# Substitutions in a minibinder against a YwqK family antitoxin

The target is a toxin-antitoxin system YwqK family antitoxin from Verrucomicrobiaceae.

Target sequence: MKQLLLATLTVLMMLTSCSKPKEVDYAKLKMVNNLLSDPDTKKPFTGISRDFHPDGKLKSEFPIKDGVFHGTVKEWYANGKPYAETEWVNGERTGRNMEWKESGEPYQERVYDKDRIVSEKKF

Starting binder sequence: MVEVVREILRLIDENPGEALTAQSAFIIRRMIRRVEDEEDRERLFEALDELPLDELVDYLEELAREQ

Every structure and every effect on binding described here is predicted by computation, not measured.

1. T21L/Q23S is far inferior to the starting design by the score. Originally, binder Thr21 rests against target Asn34 from a loop, while Gln23, in the binder's second helix, lies against target Val68 and Phe69 and hydrogen bonds to the backbone of Gly67 and Phe69. The variant has no reliable binding pose, and neither substitution can be blamed individually.

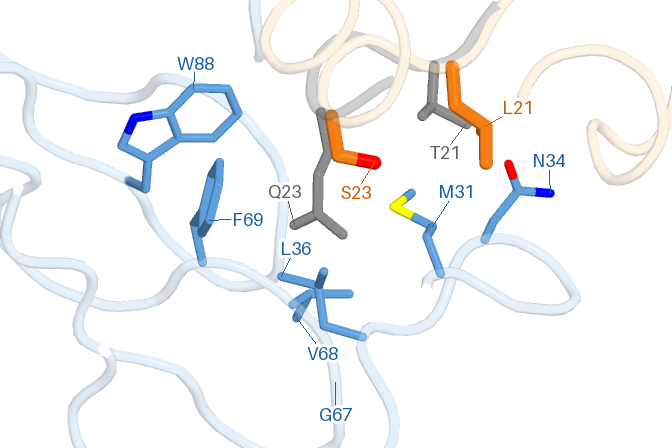
T21L/Q23S overlaid near target Asn34, Gly67, Val68 and Phe69, with old side chains gray, new ones orange and target residues blue. These views use one predicted model apiece and draw its polar contacts as dashes; the text goes by what most predictions agree on, which may be fewer bonds.

2. R6E is expected to enhance affinity and becomes the working design. Neither arginine nor glutamate makes steady contact with the target from this site in the first helix. Elsewhere, binder Ala22 gains contact with target Asp115, and binder Phe26 with target Val73. Any benefit of the charge reversal appears to be indirect.

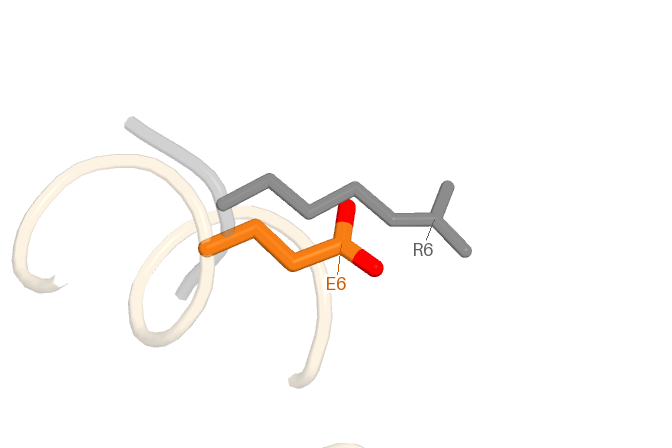
R6E, with no target residue near enough to be drawn.

3. F26I is expected to reduce affinity greatly. From the second helix, binder Phe26 nestles among target Phe62, Phe69, Val73, Glu75 and Trp88. With isoleucine the binder adopts another pose, in which this residue meets target Met31 and Phe69. A short, branched side chain probably cannot replace a flat ring on this largely aromatic surface.

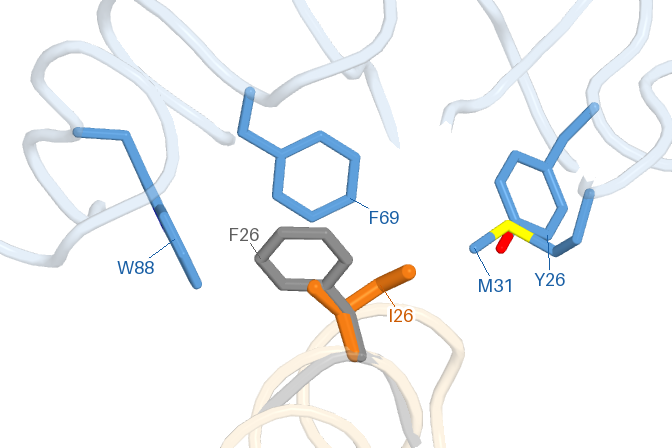
F26I with the designs superposed, beside target Met31, Phe69 and Trp88.

4. By the score, Q23G/F45A is inferior to the working design. Binder Gln23 lies against target Met31, Leu36, Val68 and Phe69 and makes its backbone hydrogen bonds, whereas glycine only grazes Phe69, Trp88 and Gly91. Position 45, in the binder's third helix, has no steady target contact with either residue. Losing glutamine is the more visible cause, although removing Phe45 could also disturb the binder's fold.

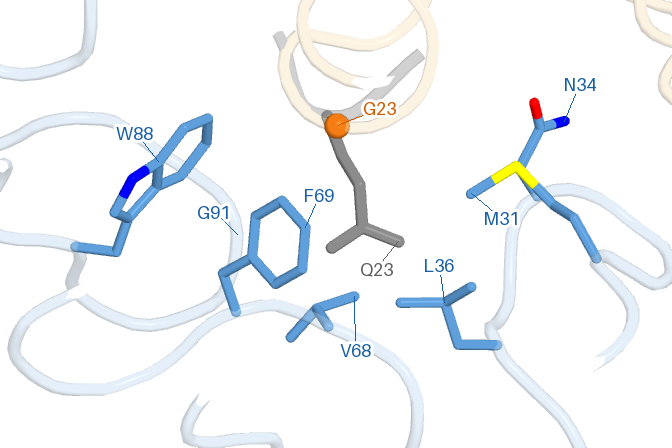
Q23G near target Met31, Leu36, Val68, Phe69 and Trp88.

5. For T21R, the expectation is reduced affinity. Arginine only brushes target Asn34, against which threonine sits snugly. Binder Glu14 also loses a backbone hydrogen bond to target Asn33, and binder Asn15 and Gln23 lose contacts with target Met31. The long, charged side chain may unsettle the binder loop and its neighbors.

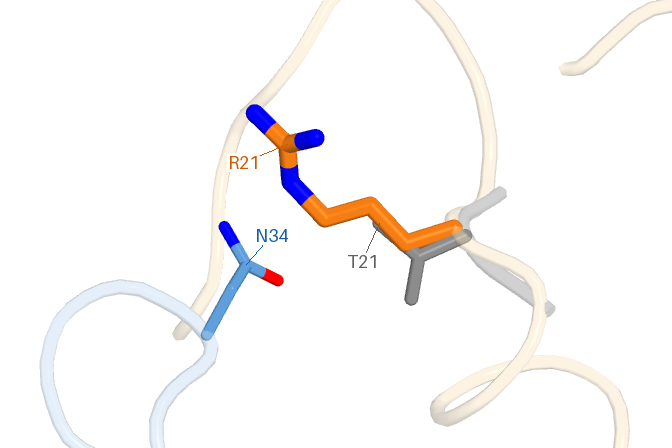
T21R beside target Asn34.

6. E14Y/Q23W proves far inferior by the score. Glu14, in the binder's first helix, forms a salt bridge with target Lys30 and a backbone hydrogen bond with Asn33, while binder Gln23 bonds to the backbone of target Gly67 and Phe69. With bulky aromatics at both sites, no dependable pose emerges, and this variant alone cannot separate their effects.

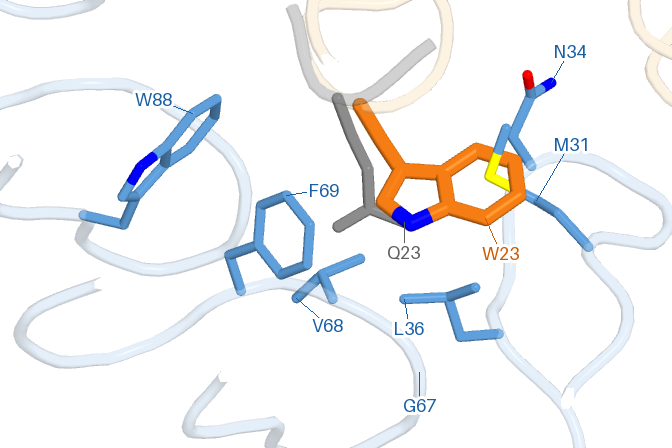
Q23W overlaid near target Met31, Gly67, Val68 and Phe69.

7. A large reduction in affinity is expected from F26M. The binder docks differently, and its methionine touches target Leu36 and Phe69, keeping only the latter of phenylalanine's partners. Methionine is hydrophobic but flexible, which suggests that this site needs the shape of a ring as well as a nonpolar side chain.

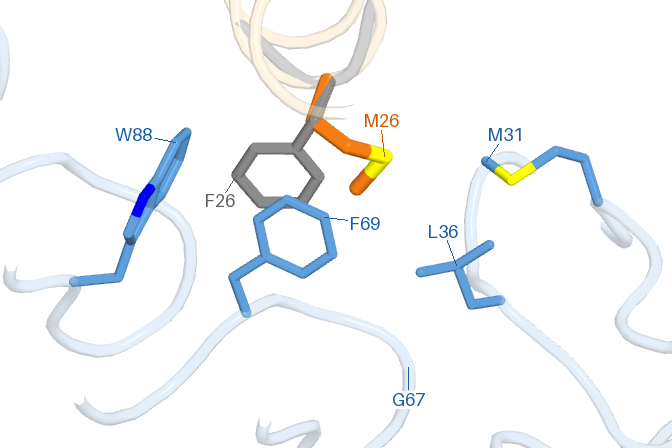
F26M with the designs superposed, beside target Met31, Leu36, Phe69 and Trp88.

8. E14Y alone is also far inferior by the score. It yields no trustworthy pose, so it suffices to produce an outcome like that of variant 6. Tyrosine lacks the negative charge that pairs with target Lys30, and its ring may fit poorly beside Asn33. Either could account for the decline.

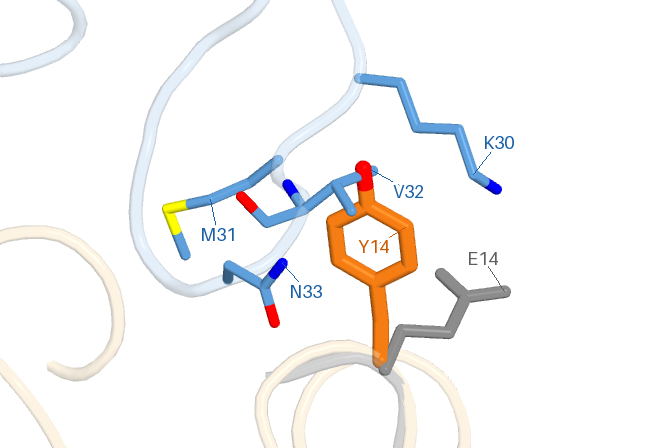
E14Y overlaid near target Lys30, Met31, Val32 and Asn33.

9. E14Q/R30S is expected to reduce affinity sharply. Binder Gln14 keeps the backbone hydrogen bond to target Asn33 but forfeits the salt bridge to Lys30. In the second helix, binder Arg30 forms salt bridges with target Asp51 and Glu75, hydrogen bonds to Ser60 and leans on Phe62, though it lies near the like charge of Lys59. Serine holds none of these contacts. With two sites changed, the share of each is unknown.

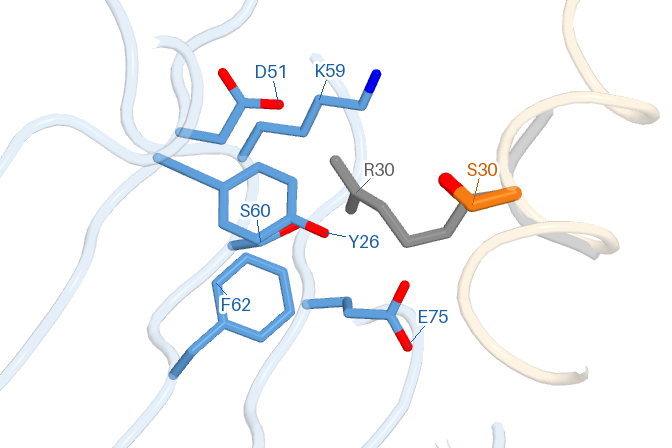
R30S near target Asp51, Lys59, Ser60, Phe62 and Glu75.

10. The score places R30P as far inferior to the working design. Proline makes no steady target contact. Binder Pro16 gains a backbone hydrogen bond to target Asn34, but binder Thr21 loses touch with that residue and Glu14 loses its bond to target Asn33. Lacking an amide hydrogen, proline may distort the second helix as well as vacating the site.

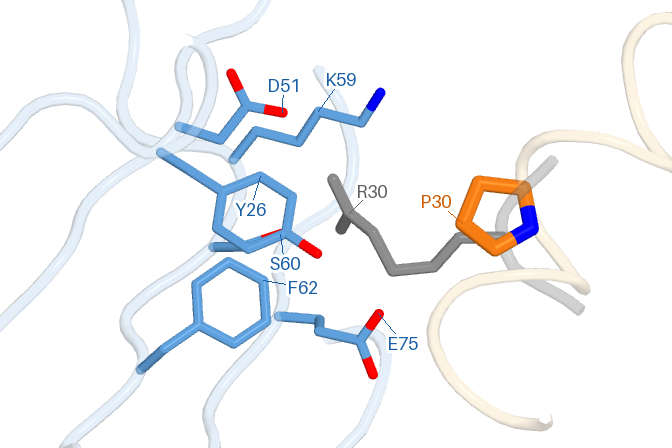
R30P near target Asp51, Phe62 and Glu75.

11. With Q23Y, affinity is expected to be greatly reduced. The variant finds no credible pose. Glutamine's slender side chain ends in an amide suited to bonding with the backbone of target Gly67 and Phe69, and a rigid tyrosine ring probably cannot reproduce that fit.

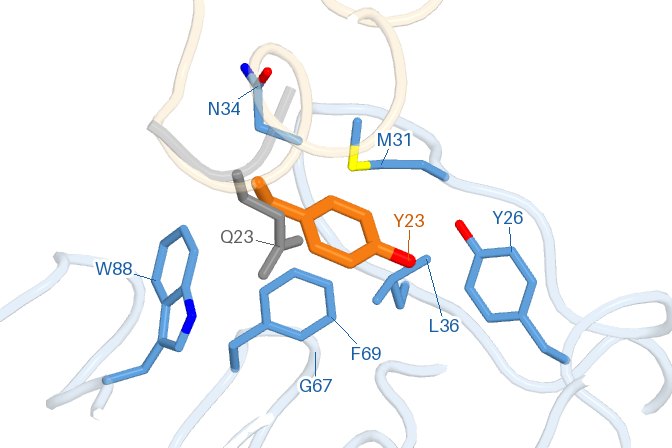
Q23Y overlaid near target Met31, Leu36, Gly67 and Phe69.

12. F26W is inferior by the score, though less so than isoleucine or methionine at this position. Tryptophan retains phenylalanine's contacts with target Phe62, Phe69, Val73, Glu75 and Trp88, but binder Arg30 loses its salt bridge to target Glu75. An aromatic ring seems to preserve the pose, while the larger one may crowd its surroundings.

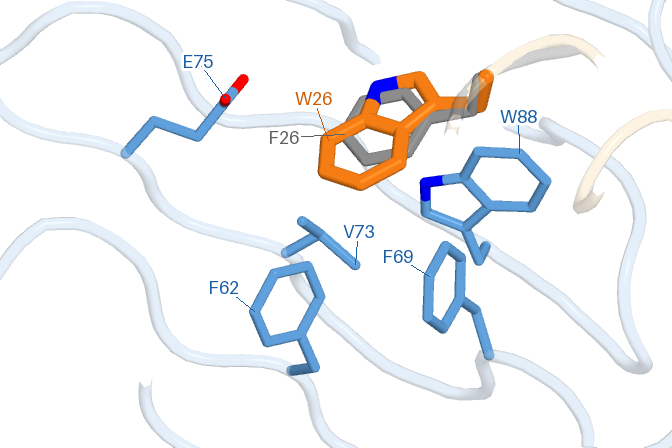
F26W among target Phe62, Phe69, Val73, Glu75 and Trp88.

13. S24A/E61R is superior by the score and joins R6E in the working design. Position 24, in the binder's second helix, only skims target Met31 and Asn34 before and after the substitution. Position 61, in the fourth helix, makes no steady target contact in either form. Alanine generally favors helices more than serine does, but the contacts do not explain the gain or assign it to either substitution.

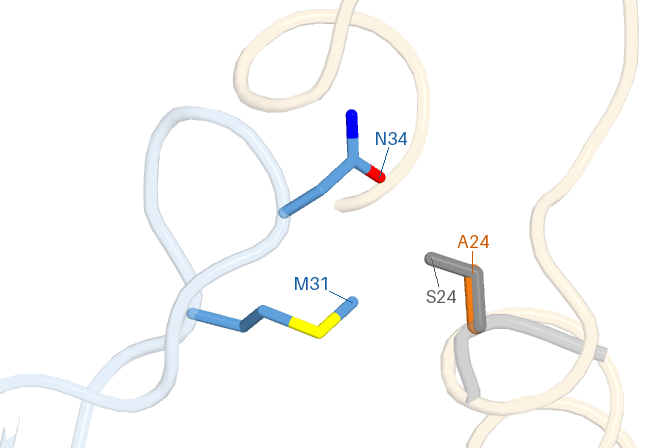
S24A beside target Met31 and Asn34.

14. T21V is expected to reduce affinity substantially. Valine still rests against target Asn34. Binder Gln23 and Ala24 gain contact with target Leu36 and Met31, respectively, while binder Asn15 loses target Val32. These small shifts hardly explain so large an effect. Valine has nearly the shape of threonine, so the missing hydroxyl may matter, perhaps for the conformation of the binder loop.

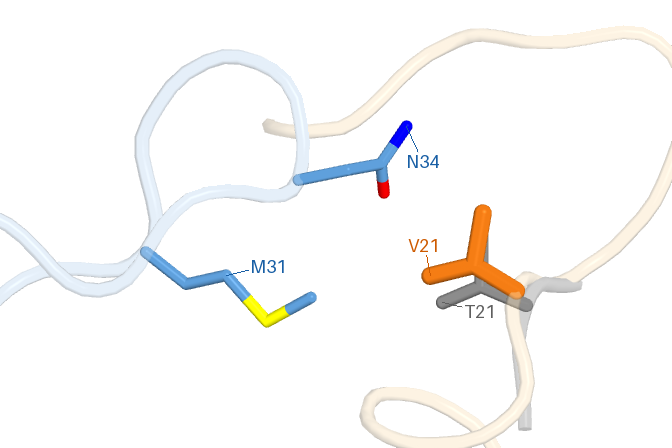
T21V beside target Met31 and Asn34.

15. By the score, F26R is far inferior. The pose shifts, and arginine leaves phenylalanine's whole contact patch, merely grazing target Asn34. Binder Asn15 also loses its hold on target Met31 and Val32. A flexible, charged side chain is probably ill suited to the mostly nonpolar surface around target Phe69 and Trp88.

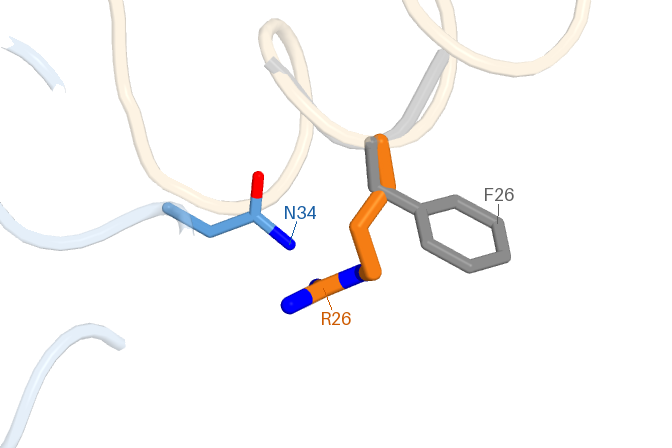
F26R with the designs superposed, beside target Asn34.

16. Q23I brings a large expected reduction in affinity. The binder settles in a different pose, with isoleucine against target Phe62, Val73 and Glu75, away from glutamine's partners Met31, Gly67, Val68 and Phe69. Its side chain cannot form hydrogen bonds, supporting the inference that glutamine's bonds to the target backbone help to orient the binder.

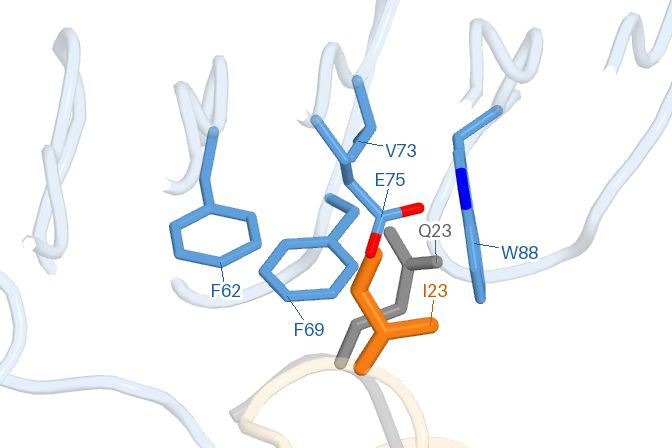
Q23I with the designs superposed, near target Phe62, Val73 and Glu75.

17. R30N is roughly equivalent by the score, and the working design keeps arginine. Asparagine makes only glancing contact with target Glu75, giving up both salt bridges and the contacts with Ser60 and Phe62. Binder Gln23 gains target Leu36, while binder Phe26 loses target Val73. Arginine's salt bridges therefore seem to offer little net benefit, perhaps because repulsion from target Lys59 and the cost of shedding water offset them.

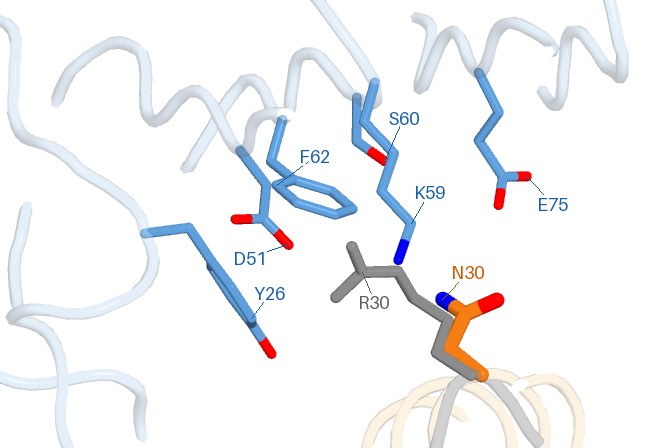
R30N near target Asp51, Lys59, Ser60, Phe62 and Glu75.

18. R30M is expected to enhance affinity and is carried forward. Of arginine's partners, methionine keeps only target Phe62. Binder Phe26 loses contact with that ring, and binder Asn15 with target Val32. Methionine plausibly succeeds by covering Phe62 without placing a positive charge near target Lys59. It also suits a helix better than asparagine, serine or proline.

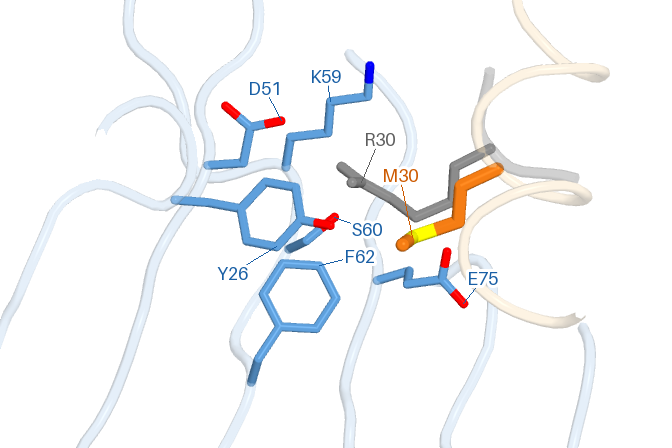
R30M near target Asp51, Lys59, Phe62 and Glu75.

The best design overall carries R6E/S24A/R30M/E61R. It is far superior to the starting design by the score, and its interface is predicted with confidence.

Final binder sequence: MVEVVEEILRLIDENPGEALTAQAAFIIRMMIRRVEDEEDRERLFEALDELPLDELVDYLRELAREQ

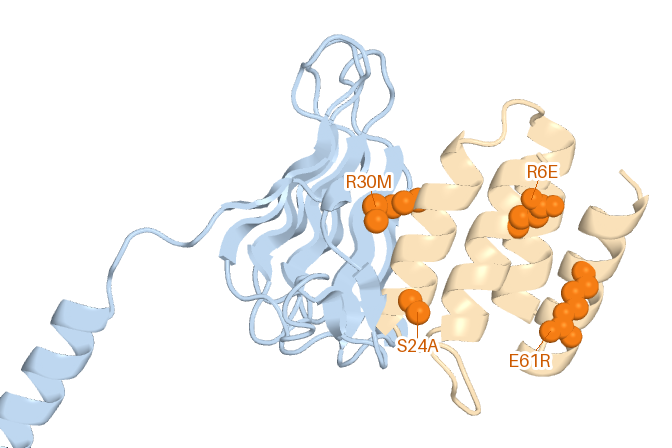
The final complex, with the target pale blue, the binder pale orange and the substituted side chains as orange spheres.

The predictions favor a binder whose second helix presents phenylalanine at position 26 to target Phe69, Val73 and Trp88, and glutamine at 23 to the backbone of target Gly67 and Phe69. At position 30, they prefer uncharged methionine against target Phe62 to an arginine that forms salt bridges. Toward the target's Lys30 to Asn34 segment, they favor glutamate at binder position 14 and threonine at 21. Binder Asn15 hydrogen bonds to the backbone of that segment, Ala22 touches target Trp88 and Asp115, Ile27 meets target Met31 and Phe69, and Arg33 engages target Glu75 and Tyr83, although none of these four binder positions is tested by substitution.

The predictions disfavor isoleucine, methionine, arginine and, less strongly, tryptophan at binder position 26. They also argue against tyrosine or isoleucine at 23, tyrosine at 14, valine or arginine at 21, and proline at 30. Sites with little or no target contact remain worth exploring, since R6E and the S24A/E61R pair both enhance predicted affinity.